Designing an antibody Fv against a halobacterial ArsR family transcriptional regulator

The target, an ArsR family transcriptional regulator from Halobacteria, or possibly one domain of it: MTDQGRKSSGEFESKVTDEDVLAVLEDAETPVLTAGLVAEELPVTSKAVYYRLRNLHDEGRVGQLEVGARAVVWWSTDESE

The starting Fv: VH: QVQLQQPGAEVVKPGASVRLSCKASGYTFTTYFFNWVKQRPGQGLEWIGNIFPFLDVINHNEKFKSKATLTADTSSSTAYMQLSSLTSDDSAVYYCAREAVRKEDDIYWGQGTTLTVSS VL: DVQMTQSPASLSVSVGETVTITCRASENIDELDAWYQQKQGKSPQLLVYATSKLAAGVPSRFSGSGSGTQYSLKINSLQSEDFGSYYCQHSKNALWTFGSGTKLEIK

Backbone model:
């Protein structure tokens, strides 16, 4: 879920849920994905996906690893075990 | 069954270069780290660096950044390390080790290549 | 970067004894990623991961513990197959650092 915003000149919406992001990770043919690869499956930007993944990580629902200076990979910890 | 195949020995002359190989028997080569580790006779383990082929990411121990060049060939499931400007200090056993991203206990080691730099 | 120092550097002991090997980090770390056993002429083998979890097939006489800057591997009732070298390892963002090593020899 992108954090809600307000509709004035922009938009205020919740288009993608945490469960949508988790489903992409869990259905992936690879054991890990980047935020960009998750965003390819969802109607949101990779930046919005990254923000959700950060929050899900704080909740213990995804794992993360920095694999180099420019990249983080993510995976679901829920029931995938 | 996962295997990492490394040549047992290489003998090279000082000043030359050598390319060491680590061939994975495997399914999802690109989503593992391939680590390289040096061990001189009677000495401890030194991490050289790794490659993560899924994203073409390479990390080095700063000590080895000018000595070692890491590459991978996904079509042959082989990780490579090229060592340049060889000296006797480069004579060692070199291990490759495959490491999973999301499973902390999924580490598998090759048998090592003994490199001898001999005049 | 984090430095890992092991002690003792070597130890001569008899079968049946209990030994403790320590690994000290130069700064606080969240946990120690691994302990490896390496027998003469062989590649390293994972014994312990995530400070205290035993790898598959590792006997319960091995145990790991620690926090902050100090970590330990304990071997209860040492067996003849336990002689060899032991290394701790820290991993930060997939960058590895090995401890200096401990050689465990038969008395």
């Amino acid at each position: 879920m992108t954090d809600q915003g307000r509709k004035s000149s922009g938009e205020f919406e919740s288009k993608v849920t945490d469960e949508d992001v988790l489903a992409v990770l869990e259905d992936a043919e690879t054991p890990v994905l980047t935020a960009g690869l998750v965003a390819e499956e969802l109607p949101v930007t990779s930046k919005a996906v990254y923000y959700r993944l950060r929050n899900l990580h704080d909740e213990g629902r995804v794992g993360q690893l920095e694999v180099g200076a420019r990249a983080v990979v993510w995976w679901s910890t829920d029931e995938s075990e | 069954q996962v295997q990492l195949q490394q040549p047992g020995a290489e003998v090279v002359k000082p000043g030359a270069s050598v390319r060491l190989s680590c061939k994975a028997s495997g399914y999802t080569f690109t989503t593992y780290f391939f680590n390289w580790v040096k061990q001189r006779p009677g000495q401890g383990l030194e991490w050289i660096g790794n490659i993560f082929p899924f994203l073409d990411v390479i990390n080095h121990n700063e000590k080895f950044k000018s000595k070692a060049t890491l590459t991978a060939d996904t079509s042959s499931s082989t990780a490579y390390m090229q060592l340049s400007s060889l000296t006797s200090d480069d004579s060692a056993v070199y291990y490759c080790a495959r490491e999973a991203v999301r499973k902390e206990d999924d580490i598998y080691w090759g048998q090592g290549t003994t490199l001898t730099v001999s005049s | 970067d984090v430095q890992m120092t092991q002690s003792p550097a070597s130890l001569s002991v008899s079968v049946g004894e209990t030994v403790t090997i320590t690994c000290r980090a130069s700064e606080n770390i969240d946990e120690l990623d691994a302990w490896y056993q390496q027998k003469q002429g062989k590649s390293p083998q994972l014994l312990v991961y995530a400070t205290s979890k035993l790898a598959a097939g590792v006997p319960s006489r091995f145990s790991g513990s620690g926090s902050g800057t100090q970590y330990s591997l304990k071997i209860n009732s040492l067996q003849s197959e336990d002689f060899g070298s032991y290394y701790c390892q820290h991993s930060k963002n997939a960058l590895w650092t090995f401890g200096s090593g401990t050689k465990l020899e038969i008395k």

The site centred on target strand residues L65, E66, V67, G68, V73 and W75, together with loop residues T30, P31, V32 and T34 and helix residue L37. Binder residues are labelled heavy or light, and numbering is sequential along each chain. All structures and effects came from computed models and comparisons between them, and none was measured.

Trial 1. Heavy F54N+V101A changed a CDR-H2 ring that lay against target T30, V32 and L37, and a CDR-H3 valine that touched target V32, L65 and W75. The pair was predicted to weaken binding greatly relative to the starting design. The variant could not be placed reliably on the target. Both substitutions removed nonpolar surface around target V32, a plausible cause, although their effects could not be separated.

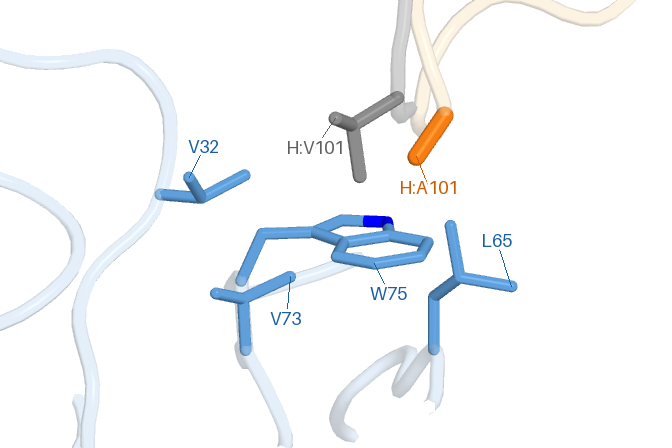
Heavy V101A laid onto the earlier design's pose, with the old side chain gray, the new one orange, and target V32, L65, V73 and W75 blue. These views use one predicted model apiece and draw its polar contacts as dashes; the discussion ignores those that don't recur across predictions.

Trial 2. Heavy R102F replaced a CDR-H3 arginine that hydrogen-bonded to the backbone of target P31 and S76 and rested against P31 and W75. Judging by the prediction, it probably impaired binding. No dependable binding geometry emerged. Phenylalanine offers a surface for packing but no side-chain hydrogen-bond donor, so the loss of the backbone bonds may have mattered.

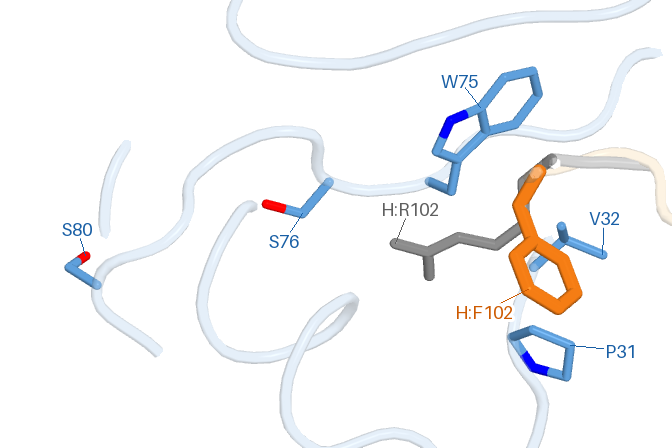
Heavy R102F beside target P31, V32, W75 and S76.

Trial 3. Heavy V101I enlarged the valine that met target V32, L65 and W75. Next to the current lead, still the starting design, the variant was predicted to bind about equally well, and it was not kept. Isoleucine preserved those contacts and also reached target V73. This hydrophobic patch apparently had room for another carbon but gave little in return.

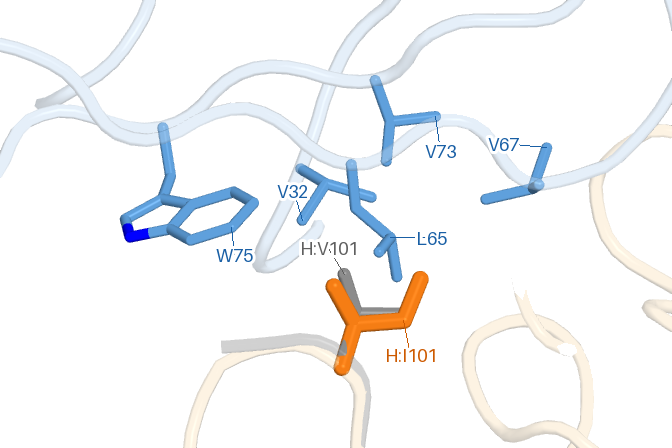
Heavy V101I among target V32, L65, V73 and W75.

Trial 4. Light N93G removed a CDR-L3 side chain that leaned on target E66. It improved predicted binding, and the variant became the current lead. Glycine only grazed target L65 and E66, but neighbouring light A94 gained a backbone-to-backbone hydrogen bond with target E66 and a contact with V67. Glycine's small size and flexibility likely let the loop settle against the target strand.

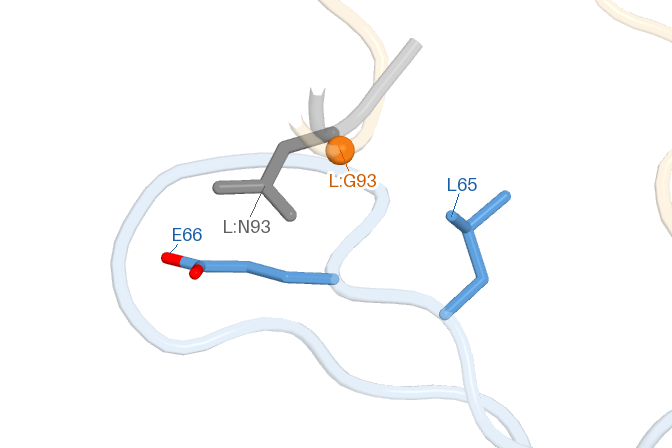
Light N93G next to target L65 and E66.

Trial 5. Heavy F52Y added a hydroxyl to a CDR-H2 ring in contact with target V67. As modelled, it probably made no difference to binding, and the current lead stood. Tyrosine still met target V67, while heavy T31 lost touch with target T30. In this background, keeping the aromatic contact seemed to be enough.

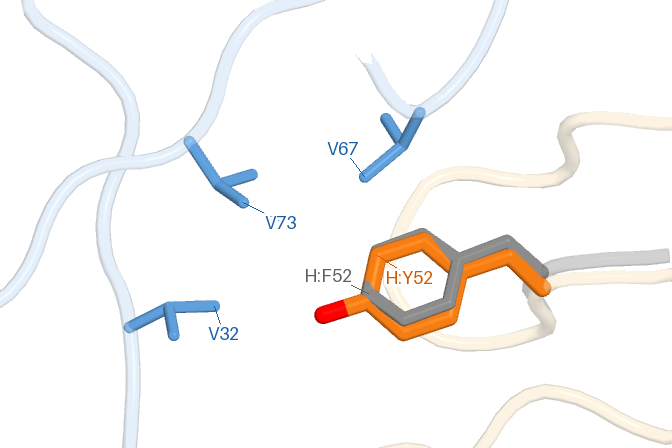
Heavy F52Y near target V32, V67 and V73.

Trial 6. Heavy F33Y made the same chemical change in CDR-H1, where the ring sat against target L65 and V67. Compared with the current lead, the variant was predicted to bind far worse. Its position on the target was uncertain. The hydroxyl may have crowded the interface or been buried without a hydrogen-bonding partner.

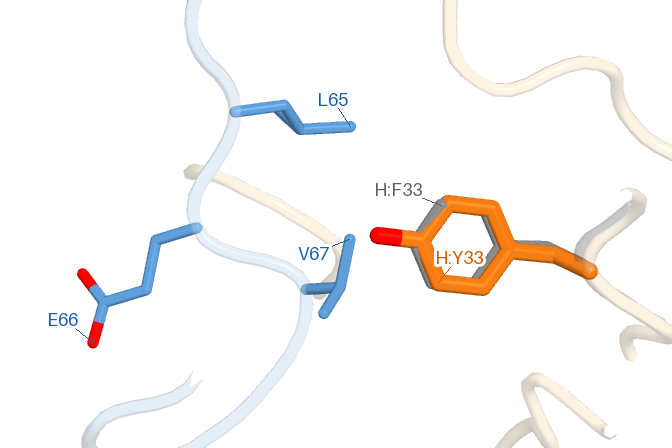
Heavy F33Y alongside target L65, E66 and V67.

Trial 7. Heavy F34W + light D33L altered positions in CDR-H1 and CDR-L1, neither in consistent contact with the target. Together they improved predicted binding, and both joined light N93G in the current lead. The new residues made no steady contact either, so contacts did not explain the gain. Better support of the binding loops was one possibility, but neither substitution could be credited alone.

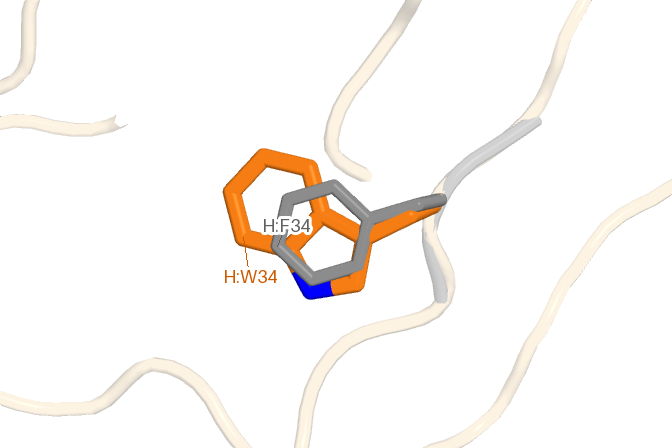
Heavy F34W, with no target residue near enough to draw.

Trial 8. Heavy N59I+R102S replaced the CDR-H2 asparagine that hydrogen-bonded to the target V67 backbone, along with the arginine that now bonded to the target P31 backbone and touched P31, V32 and W75. The computed result was that the pair probably impaired binding severely. No trustworthy complex was obtained. Isoleucine lacks asparagine's amide and serine lacks arginine's reach, so either backbone bond, or both, may have been lost.

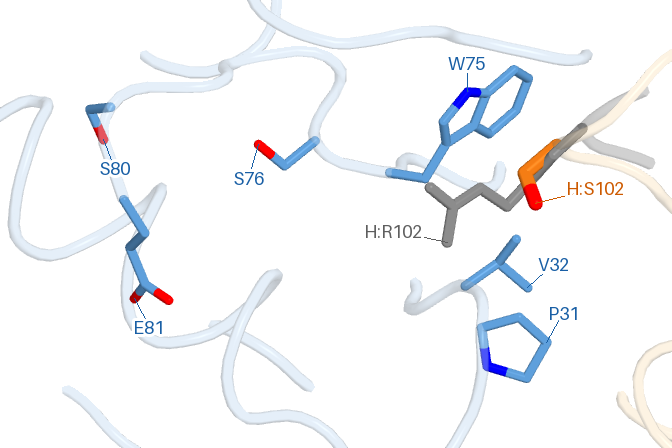
Heavy R102S with target P31, V32, W75 and S76.

Trial 9. Heavy T31N changed a CDR-H1 threonine lying against target T30 and P31. Beside the current lead, this variant was expected to bind worse. Asparagine retained the contact with target P31 but not with T30, suggesting that threonine's compact, branched shape fitted this loop better.

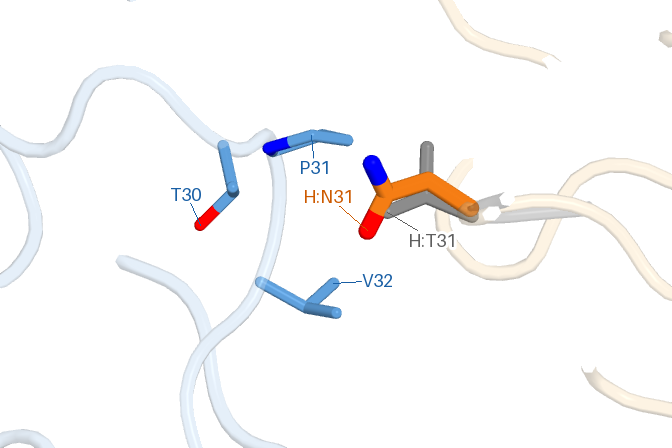
Heavy T31N near target T30, P31 and V32.

Trial 10. Heavy T31V exchanged the hydroxyl of that threonine, beside target T30 and P31, for a methyl group. It weakened predicted binding. Valine kept the local contacts, but light A94 lost its hydrogen bond to target E66. Since neither polar asparagine nor similarly shaped valine matched threonine, the position seemed to favor its shape and hydroxyl together.

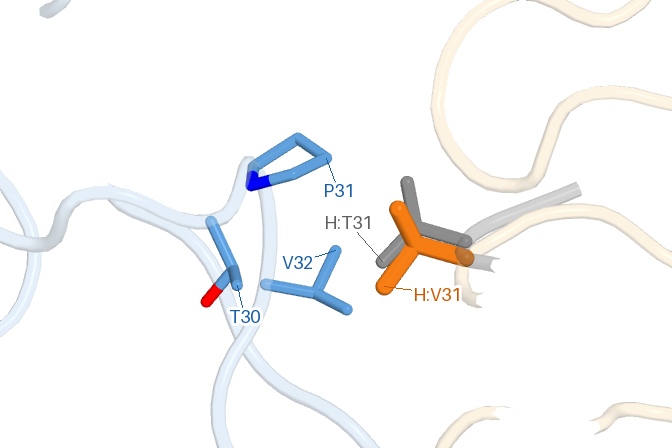
Heavy T31V beside target T30, P31 and V32.

Trial 11. Heavy E104P put proline at a CDR-H3 position with no persistent target contact. In the model it probably left binding unchanged, and it was not carried forward. Proline did not engage the target either, but heavy V57 gained contacts with target G68 and A69, and the bond between light A94 and target E66 disappeared. The gains and the loss may have offset each other.

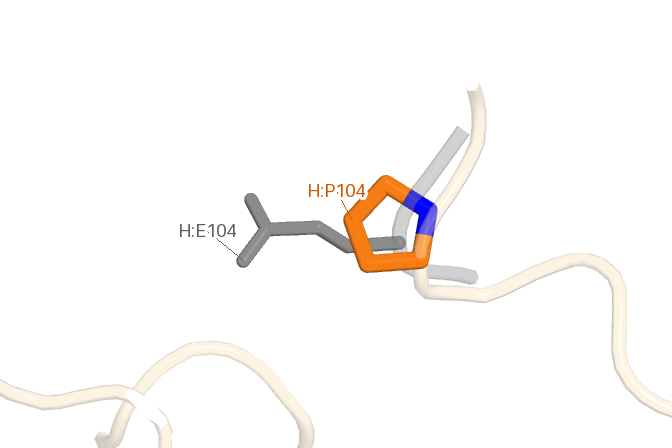
Heavy E104P, with no target residue within drawing range.

Trial 12. Heavy L55K replaced the CDR-H2 leucine that rested on target T34. Against the current lead, the variant was computed to bind far worse. The model found no convincing placement for it. A likely difficulty was bringing a charged amine, which is costly to strip of water, close to target V67 and V73.

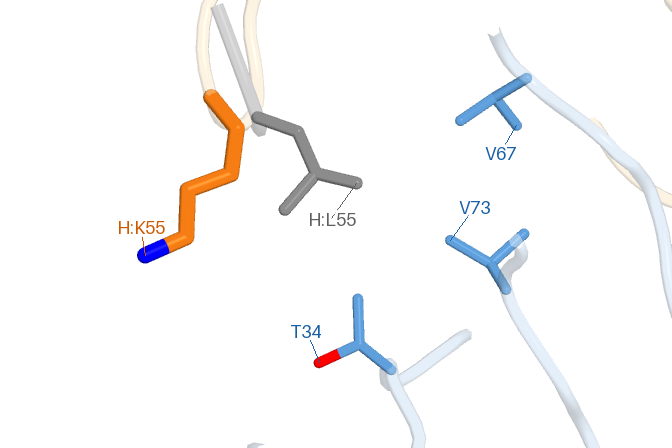
Heavy L55K laid onto the earlier design's pose, with target T34, V67 and V73.

Trial 13. Heavy R102K exchanged the arginine that bonded to the target P31 backbone and lay against P31, V32 and W75. It had essentially no effect on predicted binding, and arginine stayed. Lysine kept the hydrogen bond and the contacts with target P31 and W75, though not V32. Taken with the phenylalanine result, this suggested a preference for a long, positively charged hydrogen-bond donor.

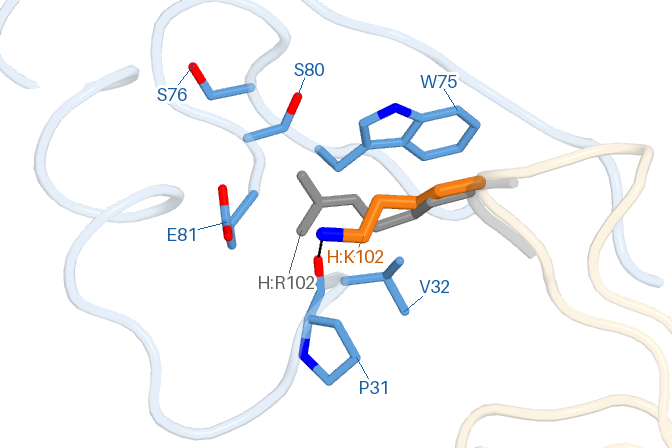
Heavy R102K alongside target P31, V32, W75 and S76.

Trial 14. Heavy T31V+F52Y changed the threonine touching target T30 and P31 and the ring touching target V67. By the prediction, the combination probably impaired binding greatly. Valine met only target P31, tyrosine stayed against target V67, and light A94 lost its bond to target E66. The drop exceeded that for heavy T31V alone, suggesting that tyrosine added to the cost here.

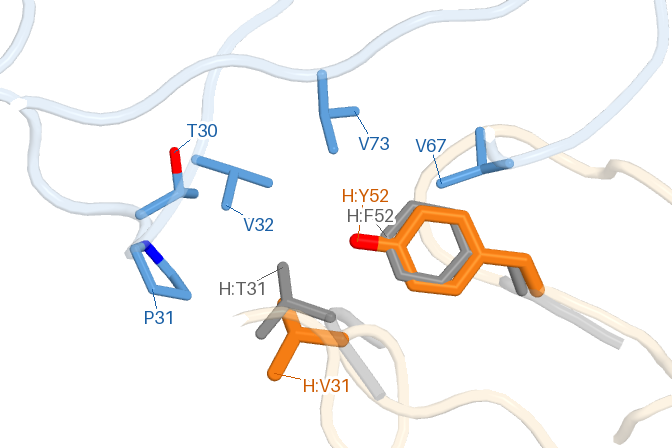
Heavy T31V+F52Y with target T30, P31, V32, V67 and V73.

Trial 15. Heavy D105E + light T51A altered CDR-H3 and CDR-L2 residues that had no regular contact with the target. Next to the current lead, the variant was predicted to bind about as well, and neither substitution was retained. The new residues also stayed out of steady contact, so these modest changes presumably left the binding surface undisturbed.

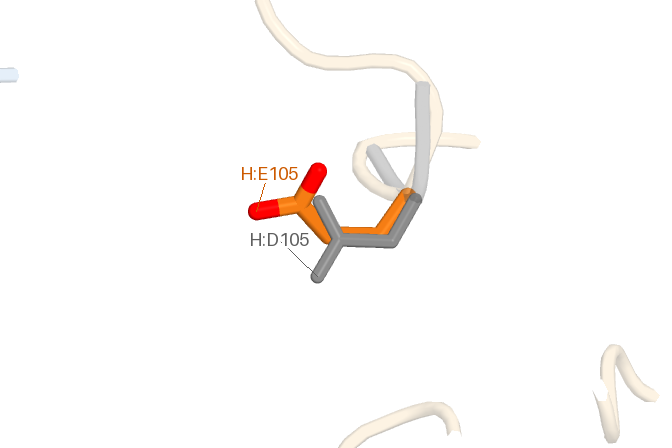
Heavy D105E, with no target residue close enough to show.

Trial 16. Heavy N59Y put an aromatic ring in place of the asparagine bonded to the target V67 backbone. It sharply weakened predicted binding. Tyrosine instead touched target G68 and bonded to its backbone, and heavy L55 and V57 gained contact with target V67. Meanwhile, light A94 lost both its bond to target E66 and its contact with V67. The larger side chain seemingly shifted the interface at the light chain's expense.

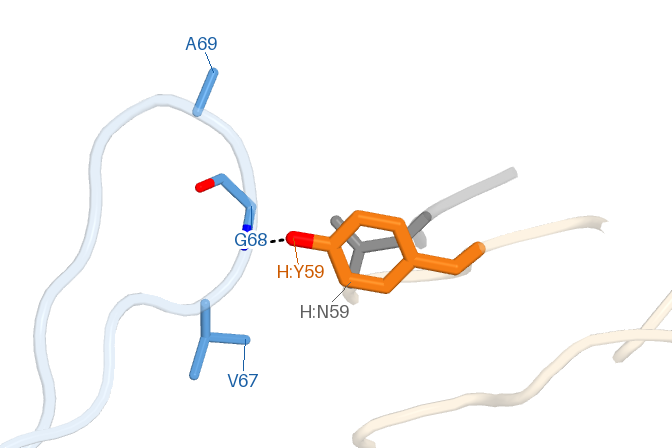
Heavy N59Y next to target V67, G68 and A69.

Trial 17. Heavy F54H changed the ring that spanned target T30, V32 and L37. According to the model, it probably impaired binding heavily. No reliable arrangement of the complex emerged. Histidine is aromatic but smaller and more polar than phenylalanine, so this patch appeared to need a hydrophobic surface, a reading also consistent with trial 1.

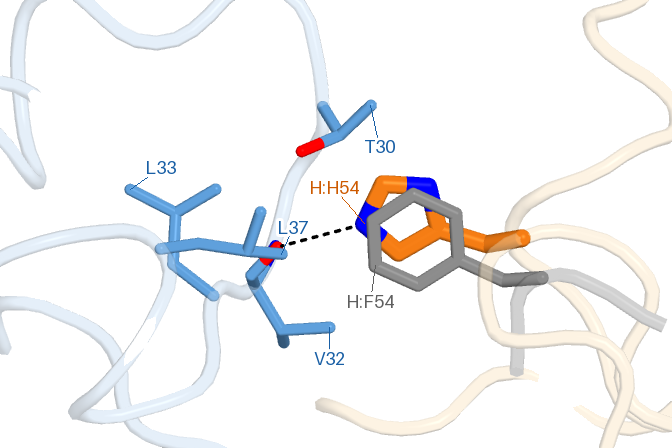
Heavy F54H among target T30, V32, L33 and L37.

Trial 18. Heavy F52Y again added a hydroxyl to the ring against target V67, this time as a single substitution in a design carrying heavy F34W + light D33L. Relative to the current lead, the variant was predicted to bind far worse. Tyrosine still touched target V67, but the bond from light A94 to target E66 was lost. That loss was an incomplete explanation, because trial 11 had tolerated it. The contrast with trial 5 suggested that the intervening pair of substitutions had left the interface less able to accommodate the hydroxyl.

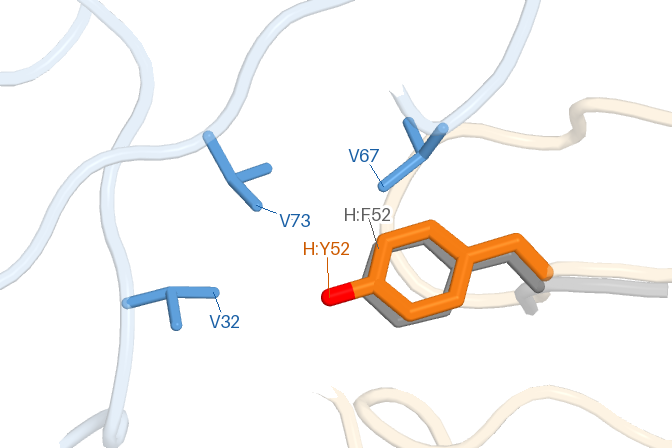
Heavy F52Y beside target V32, V67 and V73.

The best design overall came from trial 7 and carried heavy F34W + light D33L + light N93G. It was predicted to bind far better than the starting design, with moderate confidence in the modelled interface.

Its sequence: VH: QVQLQQPGAEVVKPGASVRLSCKASGYTFTTYFWNWVKQRPGQGLEWIGNIFPFLDVINHNEKFKSKATLTADTSSSTAYMQLSSLTSDDSAVYYCAREAVRKEDDIYWGQGTTLTVSS VL: DVQMTQSPASLSVSVGETVTITCRASENIDELLAWYQQKQGKSPQLLVYATSKLAAGVPSRFSGSGSGTQYSLKINSLQSEDFGSYYCQHSKGALWTFGSGTKLEIK

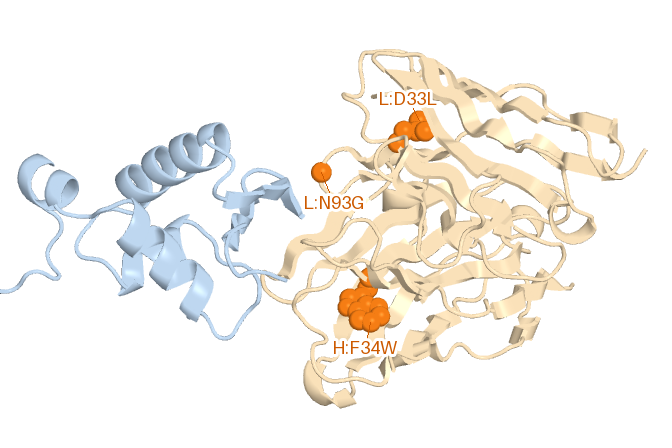
The whole final complex, with the target pale blue, the binder pale orange, and the side chains that differ from the start as orange spheres.

For this target, the predictions favored a hydrophobic surface supported by hydrogen bonds to the target backbone. Phenylalanines at heavy 33, 52 and 54 covered target L65, V67, V32 and L37, heavy L55 met target T34, and either valine or isoleucine at heavy 101 reached target W75. Threonine suited heavy 31. The backbone bonds were best served by asparagine at heavy 59, arginine or lysine at heavy 102, and glycine at light 93, which appeared to let light A94 pair with target E66. Heavy W34 and light L33 were favored as a pair, without steady target contact.

The predictions argued against adding polarity or charge at heavy 33, 54 and 55, placing aromatic rings at heavy 59 or 102, and replacing heavy T31 with asparagine or valine. They also disfavored tyrosine at heavy 52 in the final background, although the same substitution had been neutral in an earlier one.